# Side-chain requirements for a minibinder against a MarR-type protein

The target is a protein containing a MarR-type helix-turn-helix domain, a fold common among bacterial transcriptional regulators. The site comprises a pair of strands, the loops beside them and the ends of neighbouring helices. All structures and outcomes described here are predictions from a structural model, plausible but untested by experiment.

Target sequence: MRSDKQGNGTQASGARFVDDYLAYLLAQASQRISAEFHQQVKAAGLSVTEWRVLASLEGSAGETIGDLAVLAITKQPTLSKVVQRMETEGLVARSGVRADRRQTRVVITTKGRHLIGALCEQAMQHQKAVLAPFGEDQAALLIDMLRRLMAEHVPLDLPLDADE

Starting binder sequence: SIESRIQRIRAILRLLQSAMSPAADQLREARENGDEEAIERIEEELSTLIRAYDKIRRILRIAERAAQ

Structure prediction before any mutation:
């Protein structure tokens, strides 16, 4: 079998602007990979927003509603309703009696931690499967490069909603 | 070594976080029972745990930068 033609291909990756545009590639890859896992989230009885809230609380001391809205990529009014429902379900608790939402934190319960632990394990198995075609070395390199990109581009005032 | 110190700091954070979820459970139970004294006590306990966690988390970030 002869060698691969990719060494001189003008159509391999650059036919359209977005085919080599980093932000587009990241957004599309994230959406496609996440959509595969969201079926497992629904099977666990959670909405995507509830999954993101619990995942954001994993390894955290609790988060304000404002911070959770940014982390879970949703609007504050919608998030407030979701958090209230999650409290009723026993997954989280708010840390104070004051009406000042800027200081009140959403804290994960024991039930919430057990649920998110199982889902995070499944998410890491899904990630391993997604990255398996690249082999261990390239998968580890990709993760490291993404972490370094995030570290160099601090989101001081950038929205997490991905329409940019 | 700095790596050993980082691991000890992470262990402290895990212990603090492990105390928060039971406190959150107790707070929910106290609210369901209308136990205002317990609610106030547990909310102060959670506030204390959160502040301690935040302080130690900042120490970890400094130690992690020093290790790079």
């Amino acid at each position: 079998m002869r060698s691969d033609k990719q060494g001189n291909g003008t159509q391999a990756s650059g036919a359209r602007f977005v085919d080599d545009y980093l932000a587009y590639l990241l957004a599309q890859a994230s959406q496609r990979i996440s959509a595969e896992f969201h079926q497992q989230v629904k099977a666990a009885g959670l909405s995507v927003t509830e999954w993101r809230v619990l995942a954001s609380l994993e390894g955290s001391a609790g988060e304000t509603i404002g911070d959770l809205a940014v982390l879970a990529i949703t609007k504050q009014p919608t998030l407030s309703k979701v958090v209230q429902r999650m409290e009723t379900e026993g997954l989280v608790a708010r840390s104070g009696v004051r009406a000042d939402r800027r200081q009140t934190r959403v804290v994960i319960t024991t039930k919430g931690r057990h649920l998110i632990g199982a889902l995070c394990e499944q998410a890491m198995q899904h990630q391993k499967a997604v990255l398996a075609p690249f082999g261990e070395d390239q998968a580890a390199l990709l993760i490291d490069m993404l972490r370094r990109l995030m570290a160099e581009h601090v989101p001081l005032d950038l929205p997490l909603d991905a329409d940019e | 070594s700095i790596e050993s110190r980082i691991q000890r700091i992470r262990a402290i954070l895990r212990l603090l976080q492990s105390a928060m979820s039971p406190a959150a459970d107790q707070l929910r139970e106290a609210r369901e029972n209308g136990d205002e004294e317990a609610i106030e006590r547990i909310e102060e306990e959670l506030s204390t745990l959160i502040r301690a966690y935040d302080k130690i988390r900042r120490i970890l970030r400094i130690a992690e930068r020093a290790a790079q």

The 68-residue binder meets the site with two helices. Each round makes substitutions in the current lead, initially the starting design, and is judged against it. Substituted residues always belong to the binder, and their contact partners to the target.

## Round 1

Arg28 to Leu replaces a helix 1 residue that hydrogen-bonds to the Glu87 backbone and rests against Gly90 and Ala93. Glu44 to Asp alters a helix 2 position without lasting contact.

The variant is a better predicted binder and becomes the current lead. Leu28 lies against Glu87, Gly90 and Ala93, while Asp44 stays free. Nonpolar coverage of this patch probably outweighs the lost hydrogen bond.

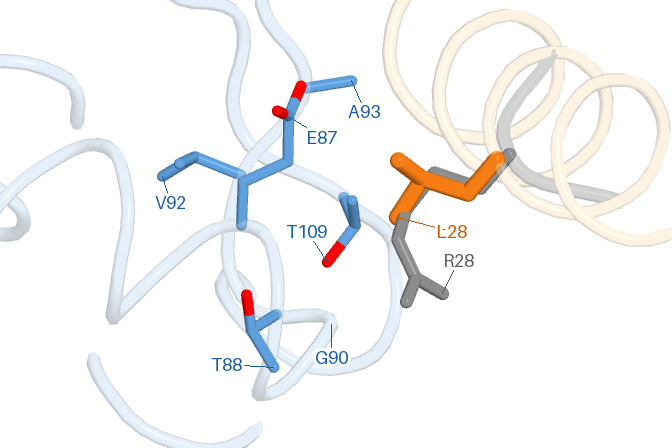
Arg28 to Leu near Glu87, Gly90 and Ala93, with the old side chain gray, the new one orange and target residues blue. The close-ups each come from a single predicted structure, whose polar contacts are dashed; the text goes by what most predictions agree on, which may be fewer bonds.

## Round 2

Ser21, which hydrogen-bonds to the Ile108 backbone and touches Thr109, changes to Thr. Leu28, covering the patch around Gly90, changes to Lys.

A far poorer predicted binder results. Thr21 gains contact with Thr110 and a hydrogen bond to Arg113 but gives up the Ile108 bond, and Lys28 retains only Gly90. Either loss could be responsible.

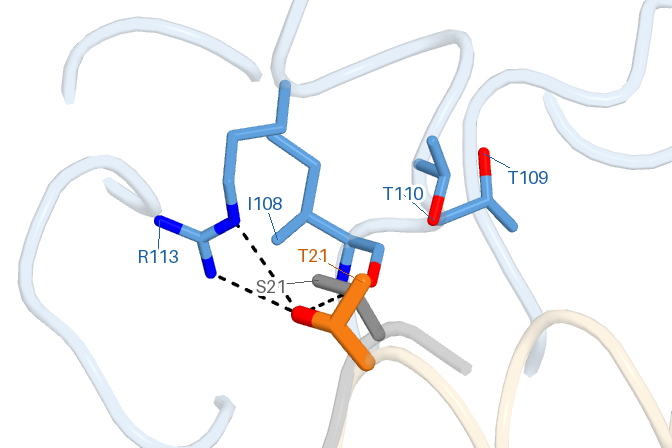
Ser21 to Thr beside Ile108, Thr109, Thr110 and Arg113.

## Round 3

Leu28 to Tyr revisits the same patch, alongside Arg61 to Pro at a helix 2 position with no steady partner.

This design is a much poorer predicted binder. Tyr28 touches only Gly90, and new contacts elsewhere, including a salt bridge from binder Glu43 to target Arg98, do not compensate. The ring may fit badly, and proline may disrupt the helix.

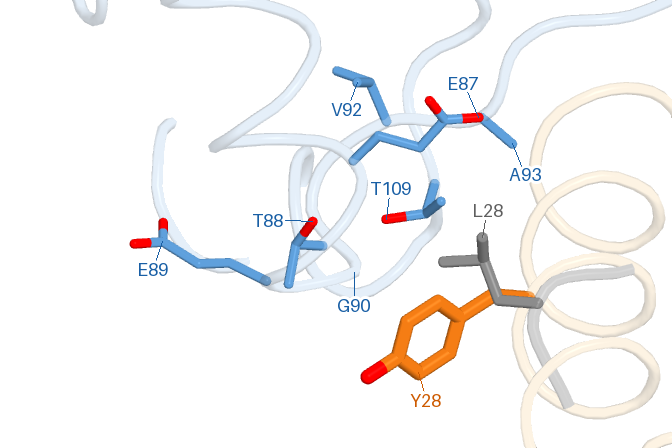
Leu28 to Tyr near Glu87, Gly90 and Ala93.

## Round 4

Glu36 to Arg reverses a helix 2 charge that pairs with Arg98. It comes with Arg61 to His, away from the interface.

Predicted binding is essentially unchanged, and the current lead stays. Neither new residue holds a target contact, so the salt bridge appears dispensable.

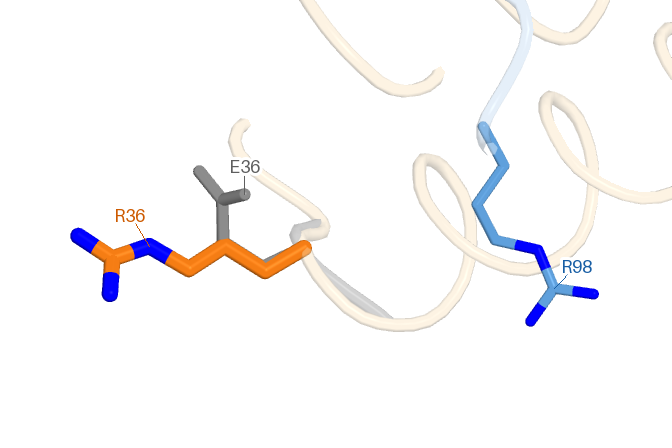
Glu36 to Arg near Arg98.

## Round 5

Ala24 to Ile enlarges a helix 1 residue seated against Val107 and Thr109. Ser47 to Asp adds charge at an unengaged helix 2 position.

The pair yields a far poorer predicted binder. Ile24 keeps the same partners and Asp47 touches Val97, but the binder shifts. Its Leu28 leaves target Glu87 and Gly90, and its Arg31 loses a salt bridge to Glu87. Bulk at position 24 plausibly levers helix 1 out of place.

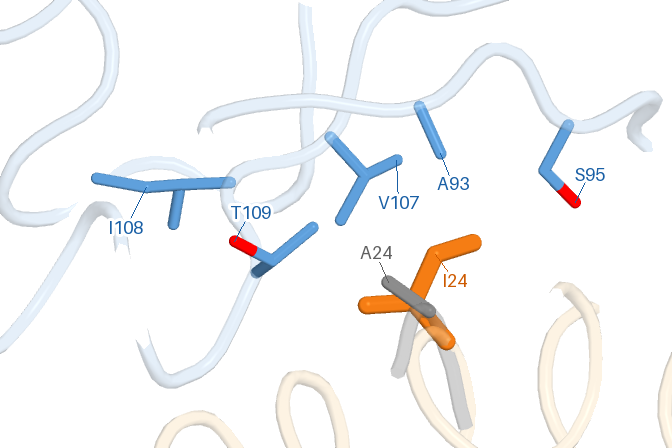
Ala24 to Ile beside Val107 and Thr109.

## Round 6

Asp25, in helix 1, lies against Thr110 and hydrogen-bonds to its backbone and side chain; it becomes Asn. Asp54, in helix 2, forms a salt bridge with Arg105; it becomes Glu.

The result is a poorer predicted binder. The hydrogen bonds and salt bridge survive, although Asn25 fits less closely against Thr110. A charged acceptor may suit this target helix end better, or the longer Glu54 may carry a cost.

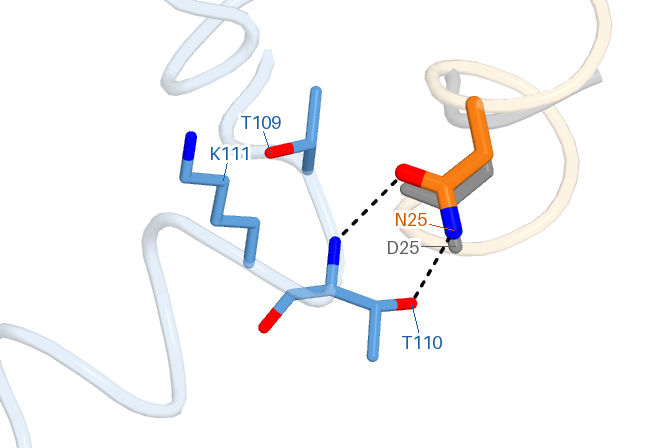
Asp25 to Asn beside Thr110.

## Round 7

Pro22, which only grazes Thr110 from helix 1, changes to Glu, and the unengaged Ser47 changes to Asp.

This variant is a better predicted binder, and both substitutions are carried forward. Glu22 remains peripheral. Asp47 meets target Arg98, which also gains a salt bridge from binder Asp44. Charge complementarity may help, as may removing a helical proline. The result also points to Ile24 as the liability in round 5.

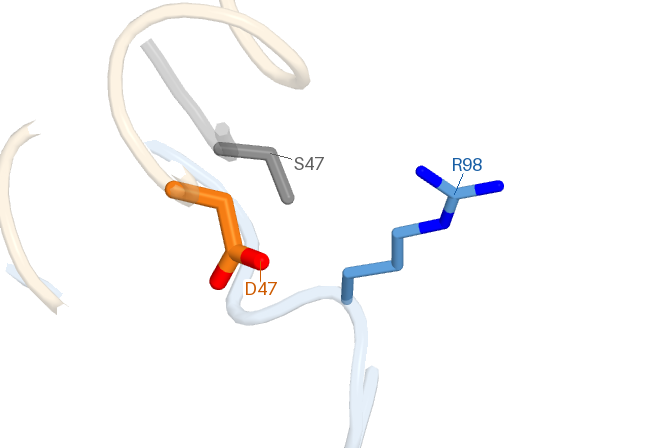
Ser47 to Asp near Arg98.

## Round 8

Glu22, at the edge of Thr110, becomes Asn. Tyr53, a helix 2 residue that hydrogen-bonds to the Gly59 backbone and covers Ser60 and Ala61, becomes Trp.

The design is a comparable predicted binder and is not retained. Asn22 stays marginal, and Trp53 covers Ser60 and Ala61 without the hydrogen bond, which therefore seems inessential.

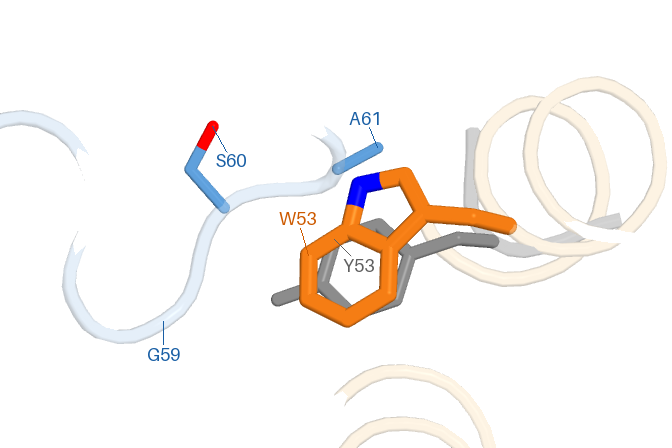
Tyr53 to Trp beside Gly59, Ser60 and Ala61.

## Round 9

Ala24 to Leu adds bulk against Val107 and Thr109, while Tyr53 to Phe removes the hydroxyl from the ring beside Gly59.

Together they give a poorer predicted binder. Phe53 still covers the loop, and Leu24 additionally reaches Ala93 and Ile108. However, binder Leu28 and Arg31 lose the same contacts as in round 5, again suggesting crowding at position 24.

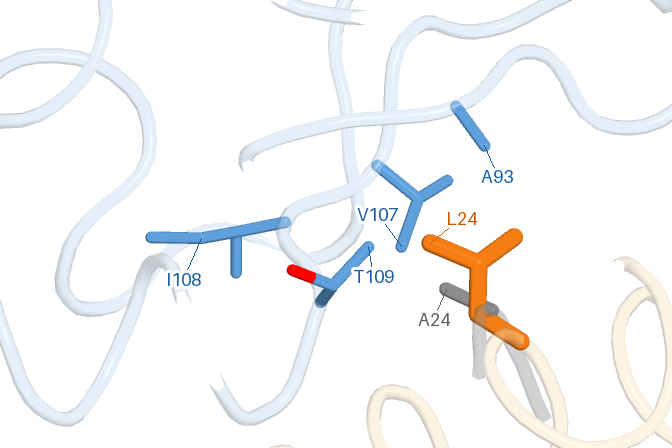
Ala24 to Leu among Ala93, Val107, Ile108 and Thr109.

## Round 10

Glu22 to Val alters the residue skirting Thr110, and Asp47 to Leu removes the acid lying against Arg98.

Predicted binding holds roughly level, leaving the current lead in place. Val22 is still peripheral, Leu47 finds no partner, and binder Asp44 loses its bridge to Arg98. This tolerance weakens the charge explanation for round 7.

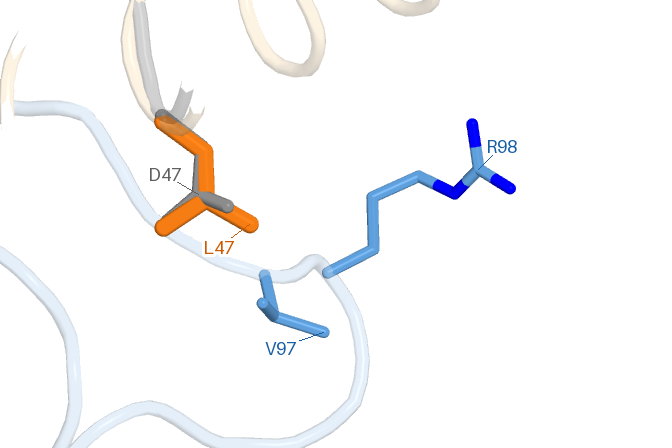
Asp47 to Leu near Val97 and Arg98.

## Round 11

Arg31, a helix 1 residue bridging to Glu87 and hydrogen-bonding to the Arg94 backbone, becomes Gln. Asp44, paired with Arg98, returns to Glu.

The variant is neither a better nor a poorer predicted binder and is set aside. Both salt bridges disappear, while Gln31 preserves the backbone bond. Solvent exposure may make these ion pairs worth little.

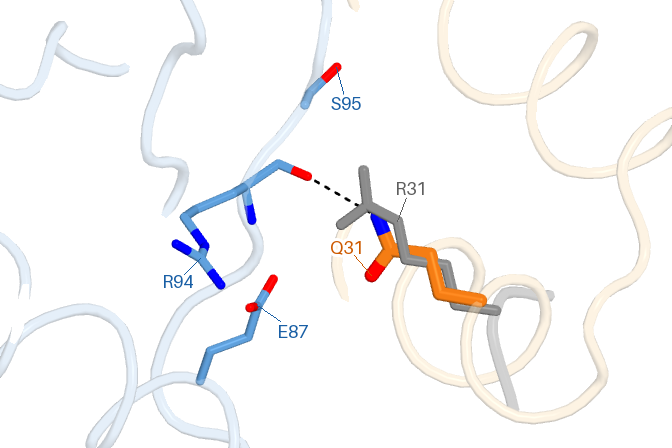
Arg31 to Gln near Glu87 and Arg94.

## Round 12

Leu27 to Phe enlarges the helix 1 residue against Ser95, and Leu46 to Ala shortens the helix 2 residue now against Val107.

A poorer predicted binder emerges. Phe27 extends to Gly96, Ala46 touches Val97 instead of Val107, and binder Arg31 loses its bond to Arg94. The original leucines probably fit the strands better, though their contributions cannot be separated.

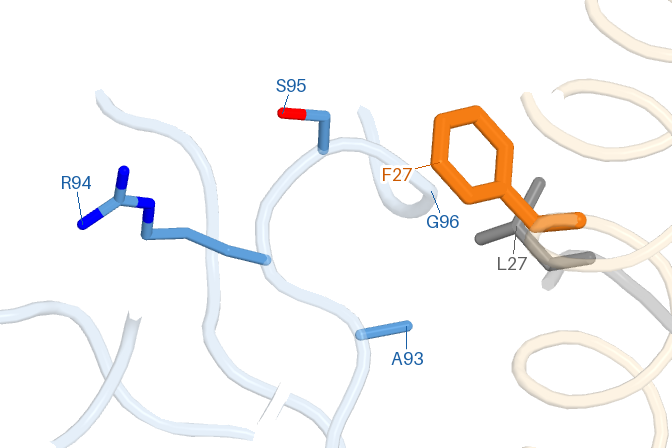
Leu27 to Phe beside Ser95 and Gly96.

## Round 13

Ala24, against Val107 and Thr109, again becomes Ile. Ile50, which contacts Ala61 and Arg105 from helix 2, becomes Thr.

This combination is a poorer predicted binder. Ile24 adds Ala93, but binder Leu28 once more leaves Glu87 and Gly90, and Thr50 loses Ala61. Crowding on helix 1 and reduced coverage from helix 2 may both contribute.

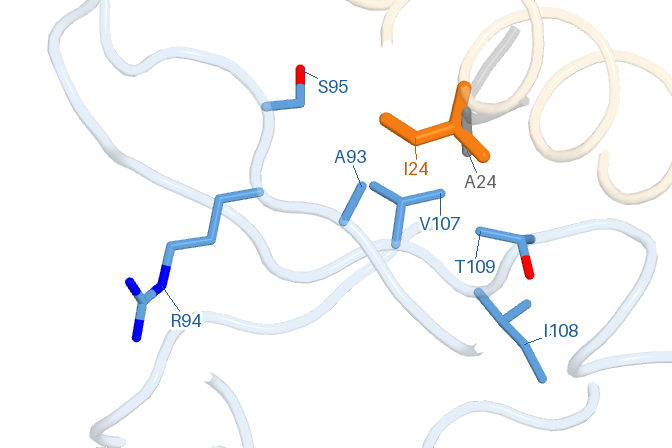
Ala24 to Ile among Ala93, Val107 and Thr109.

## Round 14

Ser21 to Ile removes the hydroxyl from the residue bonded to Ile108, and Ala24 to Val modestly enlarges the one against Val107 and Thr109.

The design is a far poorer predicted binder. Both residues touch more of the target, yet the Ile108 hydrogen bond is gone, binder Leu28 loses Glu87, and binder Tyr53 loses Gly59 and Ser60. Branched side chains seem to prevent close seating here.

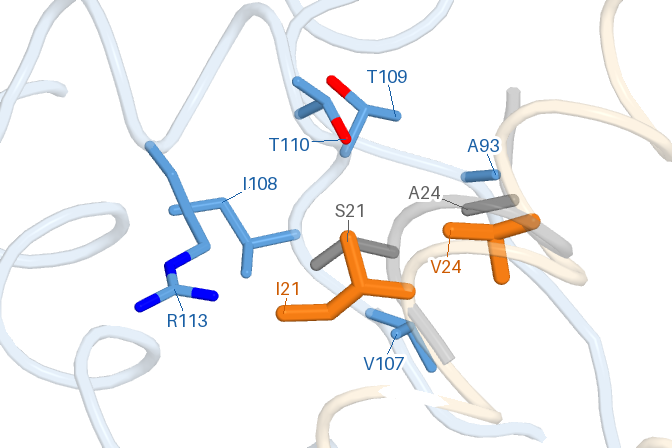
Ser21 to Ile and Ala24 to Val beside Ala93 and Val107 through Thr110.

## Round 15

Ile50, against Ala61 and Arg105, and Tyr53, along the loop from Gly59 to Ala61, both change to His.

The double substitution gives a better predicted binder, which becomes the current lead. His50 keeps both partners and adds hydrogen bonds to the Ala61 backbone and Arg105, while binder Asp47 gains a salt bridge to Arg105. His53 retains only Ala61. A ring that both packs and hydrogen-bonds at position 50 is the likelier cause, although it is not tested alone.

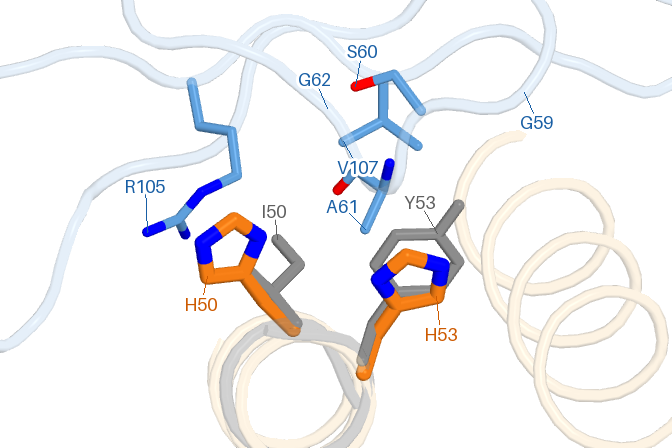
Ile50 to His and Tyr53 to His near Gly59, Ser60, Ala61 and Arg105.

## Round 16

Ala24 to Asp places a charge against Val107 and Thr109, and Leu27 to Met alters the residue on Ser95.

The variant is a much poorer predicted binder. It cannot be placed reliably on the target, so its contacts are unknown. Burying a carboxylate beside Val107 is a plausible cause.

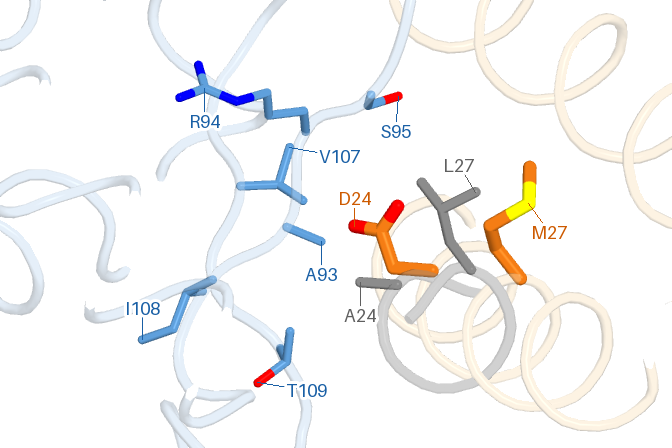
Ala24 to Asp and Leu27 to Met near Ser95, Val107 and Thr109.

## Round 17

Ser21, bonded to Ile108 and touching Thr109 and Thr110, becomes Pro. Ala24, against Val107 and Thr109, becomes Gly.

The outcome is a poorer predicted binder. Pro21 contacts these neighbours and Arg113 without the hydrogen bond, and Gly24 only brushes the strands. Both residues may also destabilise helix 1.

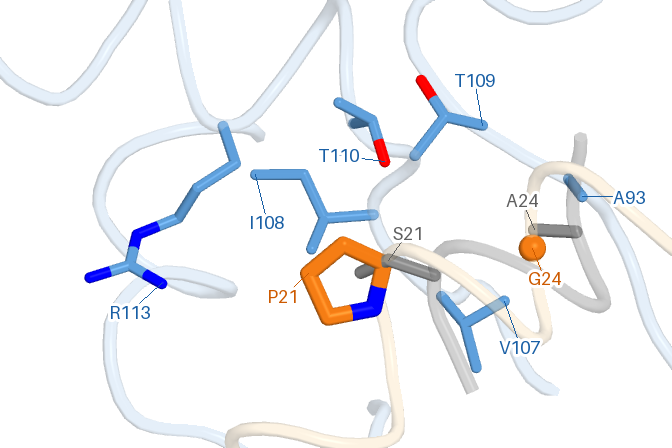
Ser21 to Pro and Ala24 to Gly near Val107 through Thr110.

## What the target asks of a binder

The best design comes from round 15 and carries Glu22, Leu28, Asp44, Asp47, His50 and His53. It is a far better predicted binder than the starting design, with a confidently modelled interface.

Final binder sequence: SIESRIQRIRAILRLLQSAMSEAADQLLEARENGDEEAIERIEDELDTLHRAHDKIRRILRIAERAAQ

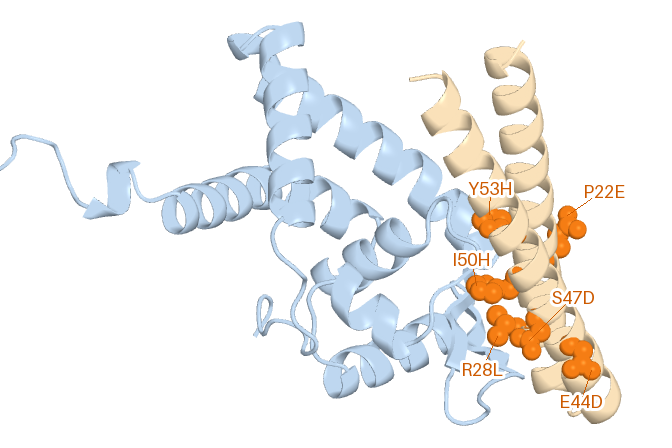
The final complex, with the target pale blue, the binder pale orange and side chains differing from the start as orange spheres.

Because substitutions come in pairs, preferences at single positions remain inferences. On helix 1, the predictions favor Ser21 bonding to the target's Ile108 backbone, a small Ala24 against Val107 and Thr109, Asp25 engaging Thr110, and an aliphatic Leu28 over Glu87, Gly90 and Ala93. They also favor leucines at binder positions 27 and 46 against the strands, and a compact, polar His50 between target Ala61 and Arg105.

Binder position 53 accepts several rings, and salt bridges to target Glu87 and Arg98 appear optional. The predictions argue against bulk, charge or glycine at position 24, branching or proline at 21, and lysine or tyrosine at 28. Overall, they favor close seating of helix 1 over extra contacts from larger side chains.